# Designing an antibody Fv against SH3 domain-binding glutamic acid-rich-like protein

The target is SH3 domain-binding glutamic acid-rich-like protein, from Theria: MVVHVFTSSSSGFVTIKKKQQDVVRFLEANKMKSEEVDIMMSEEQRQWMYKNIPPEKGPVQGNPLPPQIFNRDRYCEDYDSFFESKESNTVFSFLGLKSQLASKEEP

The starting Fv has a heavy (H:) and a light (L:) chain, each numbered sequentially: VH: QVQLVQSGAEVKKPGASVKVSCKASGYTFTTYVMNWVRQAPGQGLEWMGNIYILHNYINYNEKFKNRVTMTRDTSTSTVYMELSSLRSEDTAVYYCARVDDSVLDYWGQGTLVTVSS VL: DIVMTQSPDSLAVSLGERATINCKSSQSLYDSFEGKNFLTWYQQKPGQPPKLLIYWASTRASGVPDRFSGSGSGTDFTLTISSLQAEDVAVYYCQNGLDETITFGGGTKVEIK

Predicted complex (target, then binder):
């Protein structure tokens, strides 16, 4: 199971760079297996990202901006939703990952 | 060399619309974000919005909501800004400006739009 | 939105003297990931578009004379012209470069006394 983070190496604004880093660093800090997909390196991957975001969750005009988060082909939504999931402590559900129940059981 | 060449000056009546063009050259057009900034006579700079060329994703300044439309044509490396329902206070020089790393590094020559009855 | 406040509104300085322009932001413009203050200065001469002067608070753009220097951090920034020349007569603007909503200071007009 791999979380894919679609990013752009050409963002124009530092705020986009920060959002991308926040997602990537969070996944790394929580030891979640993830891959970064730079949409500037592949038009095919960029078009895939556009096509695999449900229209009702995309922007009113144009195509979505990075970062965009997928668990395989399941869209996990954008940075704002990711941030909200961290604030509400629901990030595992947001990523489509099973959270560990609060228990003292060890393997 | 990076160049941004804008369309010529316009004179409009209140209630009309104006469409200003900005043709880019000397760089990879699609990988940058283009901004529009206006300046009324004797006044400061006012950001109107931007367009992410690659994504065709647009941010508008709320002040101009429902009056401004930004578009682009990648085949001609040209961005457009259209402002509708013109008022006398829309008299200004309109600039396109490329942003790179949060810096407006290259500016067009400006387009004077005069709104008078 | 981040509000940018410049002072003074206008400044008259004798040729060869120091000109100092201040800019305050309503929020810190420091970004810890880049390690930089995202504050930009522009120069606008009469009848011309603005021209990039200083970025990252203190880095001069290509071709900008070394009499121009930027300083400050966080919310307080200064543009200094160490020895004013006739060609420096212009309006100077600071800009918030931290977020996508671009905001400018009100401008400072520099004139020769």

Every structure and binding outcome described here is a computational prediction, not a measurement.

## Around the target's G12 to I16

Is H:D100L + L:G97F predicted to leave binding unchanged? In the starting design, H:D100 only grazes the target's G12, and L:G97 only grazes its V14. (Target residues carry no prefix.)

No, predicted binding drops sharply, and the starting design remains the current lead. The candidate cannot be placed reliably on the target, so there are no new contacts to interpret. Bulkier side chains may crowd or reshape the binder's central loops, but the effects of the two swaps cannot be separated.

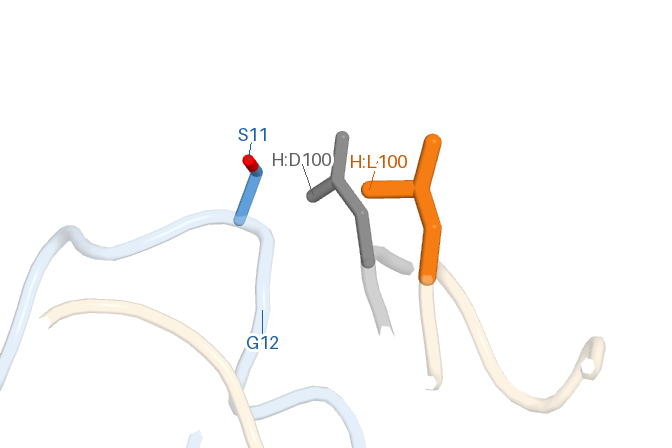
H:D100L is shown near S11 and G12, with the old side chain in gray, the new one in orange and the target's residues in blue. Each close-up shows one of several predicted models, with close polar atoms joined by dashes; only those that persist from model to model count as bonds in the text.

Is predicted binding lower or higher after L:E100P? This CDR-L3 glutamate rests against F13 and forms a hydrogen bond with T15.

Lower, so the swap is dropped. L:P100 touches F13 and T15, but the hydrogen bond is gone, and L:D31 stops packing against K18. Proline has no polar side-chain group to offer T15, and it restricts the backbone. Either property could account for the loss.

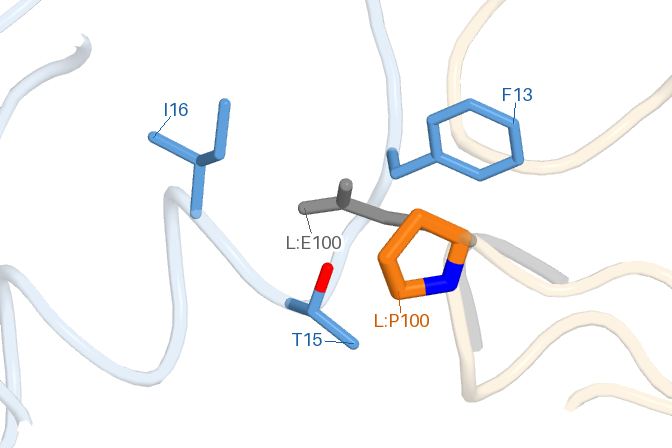
L:E100P is shown with the target's F13, T15 and I16.

Is H:Y52F predicted to strengthen or weaken binding? The tyrosine, in CDR-H2, lies against F13 and L65.

It is predicted to strengthen it, and this candidate becomes the current lead. H:F52 keeps those partners and also reaches I16. Elsewhere, L:E100 gains a salt bridge with K19, while L:D31 loses its packing against K18. F13, I16 and L65 are all nonpolar, so the ring probably settles among them more easily without a hydroxyl, which is costly to bury unless it finds a hydrogen-bond partner.

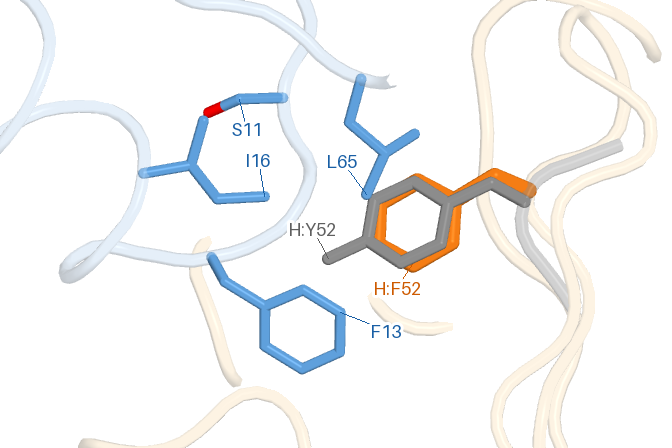
H:Y52F is shown with the target's S11, F13, I16 and L65.

## CDR-H2 and CDR-L1

Is the Fv expected to bind worse than the current lead after H:L54H + L:F38E? H:L54, in CDR-H2, sits against M40 and R46, while L:F38, in CDR-L1, covers V14.

Yes, it is predicted to bind far worse, and neither swap is kept. H:H54 retains the leucine's partners and adds a hydrogen bond to R46, and L:E38 still touches V14. L:E100 now leans on T15 without hydrogen bonding to it. A charge beside nonpolar V14 is a plausible cost, as is a more polar side chain against M40, though this pair does not show which matters. A new hydrogen bond is no guarantee of a better design.

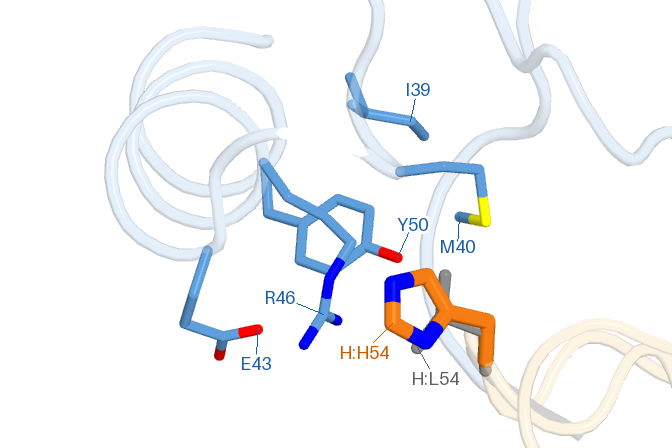
H:L54H is shown with the target's I39, M40, E43, R46 and Y50.

How does H:I58E alter the modelled interaction with the target? The isoleucine, in CDR-H2, presses against Q61.

The modelled interaction is greatly diminished, and the current lead stands. H:E58 hardly reaches Q61, and the salt bridge between L:E100 and K19 disappears. Although glutamine has a polar tip, its stem offers a nonpolar surface that isoleucine may cover better than glutamate can. The change on the light chain suggests that the effect also spreads across the interface.

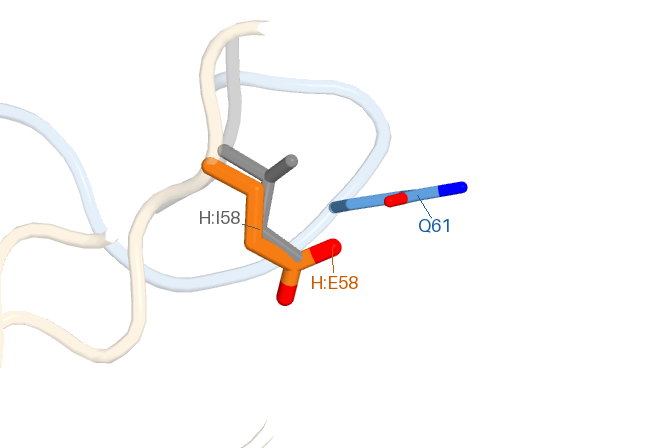
H:I58E is shown beside the target's Q61.

## The light chain and the helix from V14 to R25

Does L:F33W leave predicted binding unchanged? This CDR-L1 phenylalanine lies along Q21 and R25 in the current lead.

Yes, essentially unchanged, and the swap is not carried forward. L:W33 stays against R25 but gives up Q21. This polar stretch of helix seems to offer little extra to a larger aromatic ring.

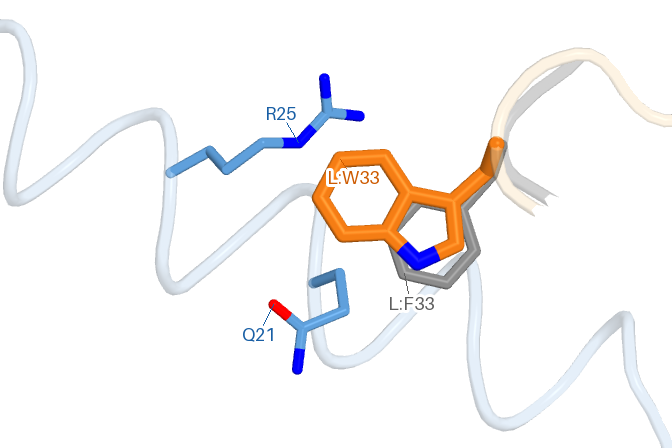
L:F33W is shown with the target's Q21 and R25.

Is computed binding lower or higher after L:F38W, which enlarges the ring that covers V14?

Neither; it is about the same, so L:F38 stays. The tryptophan also rests on V14, and L:D31 regains its packing against K18. Phenylalanine probably covers the small valine well enough already.

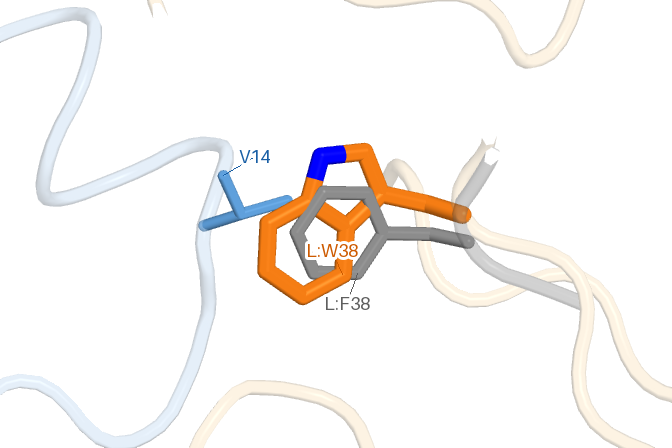
L:F38W is shown beside the target's V14.

Is L:F33D predicted to strengthen or weaken binding? Here the ring lying along Q21 and R25 gives way to a short, acidic side chain.

It is predicted to strengthen it, and L:F33D joins H:Y52F in the current lead. L:D33 forms salt bridges with K18 and R25, and L:D31 packs against K18 again, although H:H55 loses a backbone hydrogen bond to N63. Matching charges is the likely explanation. K18 and R25 lie about two turns apart on the same face of the helix, where a carboxylate can pair with both in a way that neither phenylalanine nor tryptophan can.

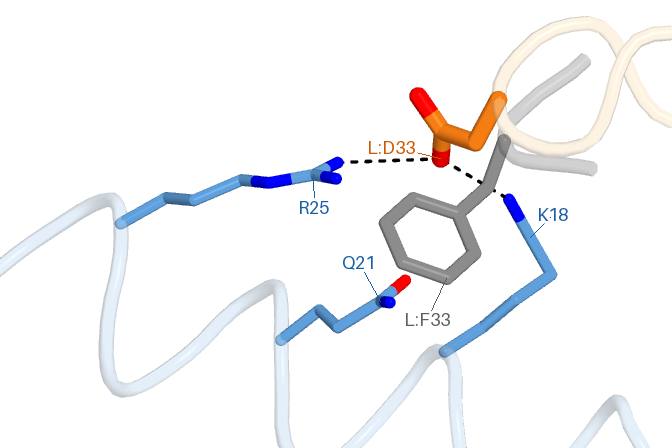
L:F33D is shown with the target's K18, Q21 and R25.

Is the Fv expected to bind worse than the current lead after L:D99Q? The aspartate, in CDR-L3, makes only glancing contact with F13 and T15.

No, it is predicted to bind about the same, and the swap is left out. L:Q99 brushes the same residues just as lightly. The position appears too loosely engaged for the loss of its charge to matter much.

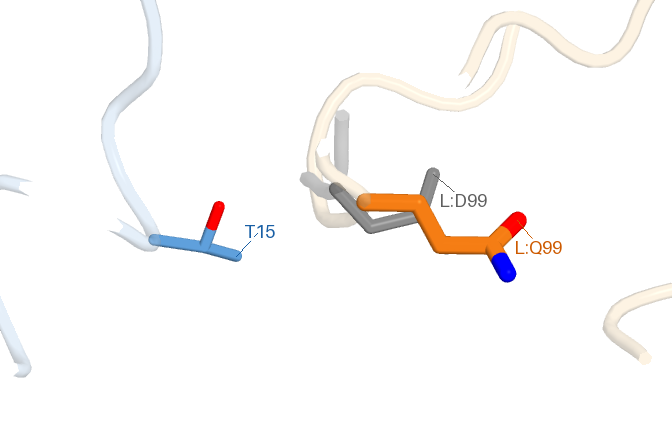
L:D99Q is shown beside the target's T15.

## The target's loops around L65 and F13

How does H:Y57W + H:I58L alter the modelled interaction? In CDR-H2, H:Y57 rests on P59 and L65, and its neighbor H:I58 rests on Q61.

The modelled interaction is much weaker, and both swaps are discarded. H:W57 leaves P59, spreads over S8, I39, N63, L65 and P66, and forms a hydrogen bond with the backbone of P64. H:L58 still meets Q61. Nearby, H:F52 trades L65 for S11, and H:H55 picks up I39 and R46 while losing its packing against Y50 and its backbone-to-backbone hydrogen bond with N63. The bulky tryptophan may win its contacts by displacing well-seated neighbors, although the leucine could share the blame.

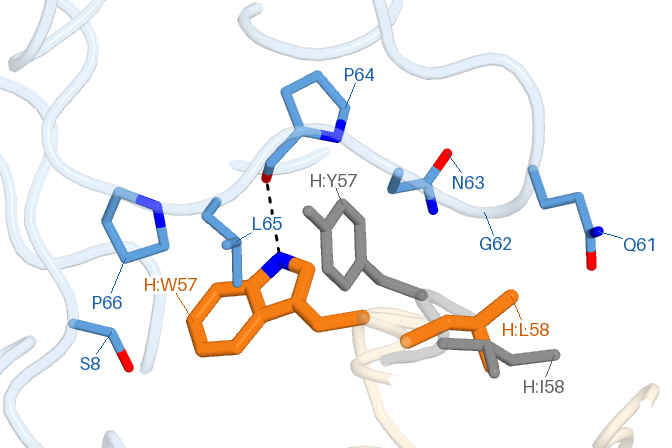
H:Y57W + H:I58L is shown with the target's S8 and the stretch from Q61 to P66.

Does H:F52I + H:D100N leave predicted binding unchanged? H:F52 sits among F13, I16 and L65, while H:D100, in CDR-H3, just skims G12.

No, predicted binding falls steeply, and the current lead is retained. H:I52 keeps F13 and L65 but misses I16, and H:N100 has no lasting contact with the target. H:H55 recovers a backbone hydrogen bond to N63, but hydrogen bonds are lost between H:T31 and S10, H:D101 and G12, and H:S102 and V14. Isoleucine may fill the nonpolar patch less well than a ring. H:D100 may also help hold CDR-H3 in shape: both candidates that replace it fare badly, though neither changes it alone.

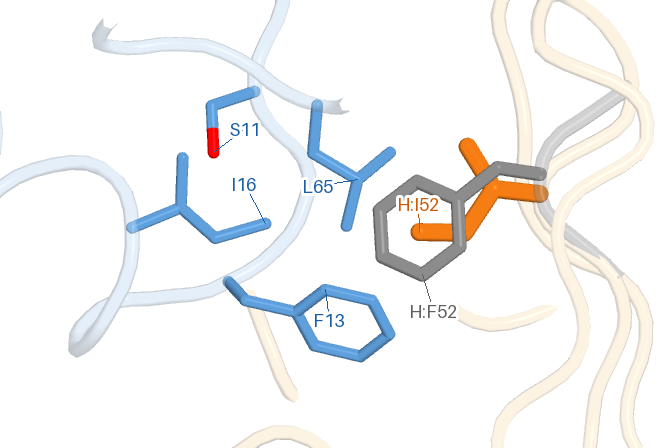
H:F52I is shown with the target's S11, F13, I16 and L65.

Is computed binding lower or higher after H:V33I + L:G97P? H:V33, in CDR-H1, touches F13, and L:G97, in CDR-L3, lies at the very edge of V14.

Neither; it is essentially the same, and the pair is not adopted. H:I33 reaches G12 as well as F13, while L:P97 makes no consistent target contact. H:H55 gains packing and a backbone hydrogen bond with N63 but lets go of P66. The swaps may each be harmless, or their effects may cancel.

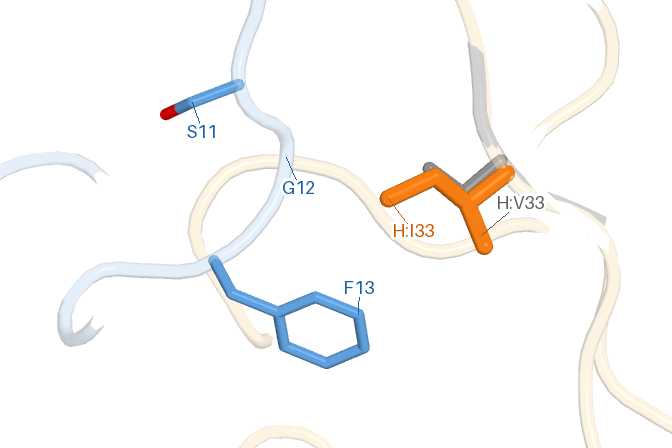
H:V33I is shown with the target's S11, G12 and F13.

## Contacts with Q61, K18, M40 and V14

Is H:I58V + L:D31I predicted to strengthen or weaken binding? H:I58 lies against Q61, and L:D31, in CDR-L1, both packs against K18 and forms a salt bridge with it.

The pair is predicted to strengthen it, and both swaps enter the current lead. H:V58 preserves the contact with Q61. L:I31 gives up the salt bridge but lies against V14 as well as K18, and L:D33 now sits close to the similarly charged D22. Covering V14 and the lysine's hydrocarbon stem may outweigh these electrostatic costs, particularly as L:D33 still supplies K18 with an acidic partner. Neither swap is tried alone, so the gain belongs to the pair.

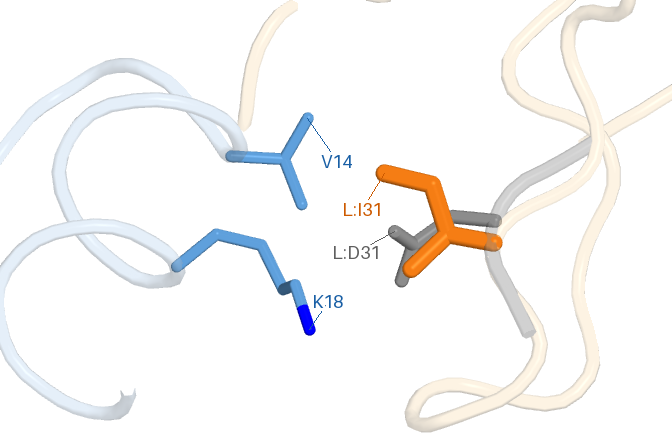
L:D31I is shown with the target's V14 and K18.

Is the Fv expected to bind worse than the current lead after H:T31K? This CDR-H1 threonine touches M40 and makes a backbone hydrogen bond to S10.

No, predicted binding is about the same, and the threonine stays. H:K31 reproduces both interactions. A backbone hydrogen bond needs no particular side chain, and the lysine's stem can probably stand in for threonine against M40.

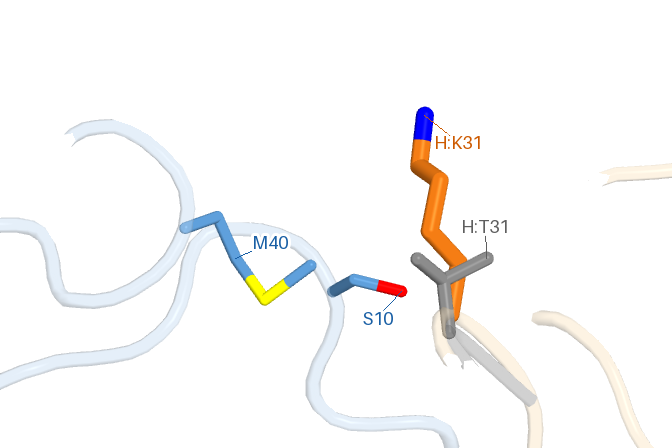
H:T31K is shown with the target's S10 and M40.

How does L:F38Y, which adds a hydroxyl to the ring resting on V14, alter the modelled interaction?

It leaves the modelled interaction essentially unaltered, and the swap is not kept. L:Y38 covers V14 and gains no new partner. Phenylalanine, tryptophan and tyrosine all fare alike here, which suggests that any of these rings gives the valine enough nonpolar surface.

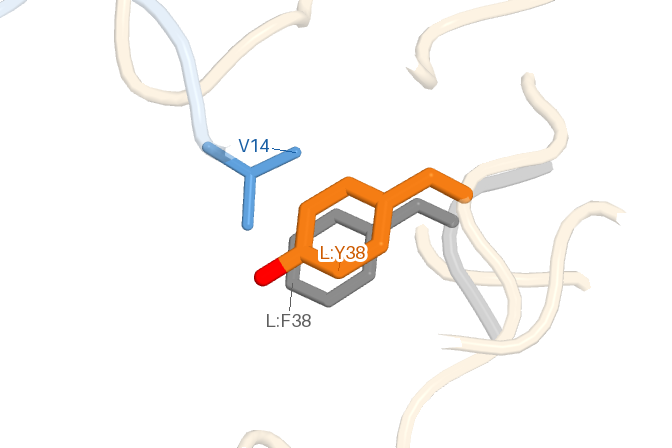
L:F38Y is shown beside the target's V14.

## The interface as a whole

The best design carries H:Y52F + H:I58V + L:D31I + L:F33D. It is predicted to bind far better than the starting Fv, and its interface is modelled with confidence.

Its sequence is: VH: QVQLVQSGAEVKKPGASVKVSCKASGYTFTTYVMNWVRQAPGQGLEWMGNIFILHNYVNYNEKFKNRVTMTRDTSTSTVYMELSSLRSEDTAVYYCARVDDSVLDYWGQGTLVTVSS VL: DIVMTQSPDSLAVSLGERATINCKSSQSLYISDEGKNFLTWYQQKPGQPPKLLIYWASTRASGVPDRFSGSGSGTDFTLTISSLQAEDVAVYYCQNGLDETITFGGGTKVEIK

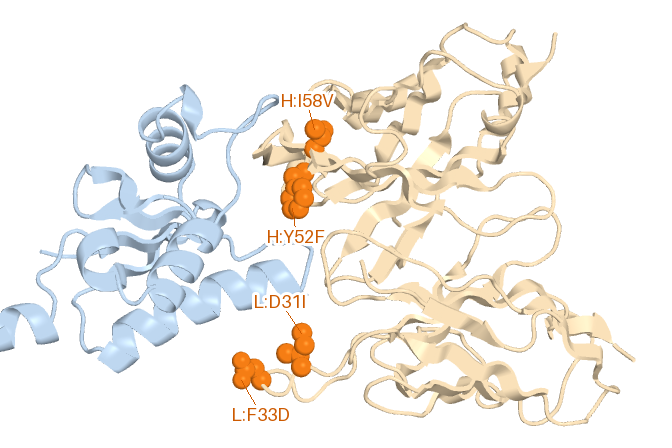
The whole final complex is shown with the target in pale blue, the binder in pale orange and the side chains that differ from the start as orange spheres.

The predictions favor a nonpolar center built around the target's F13. Phenylalanine suits H:52 better than tyrosine, spanning F13, I16 and L65, while H:V33, H:V99 and L:I102 also gather around F13. Beside them, H:D101 and H:S102 hold the backbone of G12 through hydrogen bonds.

Along the target's helix, the predictions favor acids facing basic residues and nonpolar side chains facing V14. Aspartate at L:33 pairs with K18 and R25, L:E34 pairs with K17, and L:E100 engages both K19 and T15. V14 is served by an aromatic ring at L:38 and by isoleucine at L:31, the latter favored together with valine at H:58. In CDR-H2, the favored arrangement has valine or isoleucine at H:58 against Q61, with H:L54, H:H55 and H:Y57 left in place.

The predictions argue against proline at L:100 and glutamate at H:58. Evidence from paired swaps, which is less certain, also cautions against replacing H:D100, removing the ring at H:52, putting an acid at L:38 or enlarging H:Y57. Larger rings at L:33 and L:38 bring no predicted gain, so what the predictions favor is a side chain that matches the local charge or nonpolar surface without unseating its neighbors.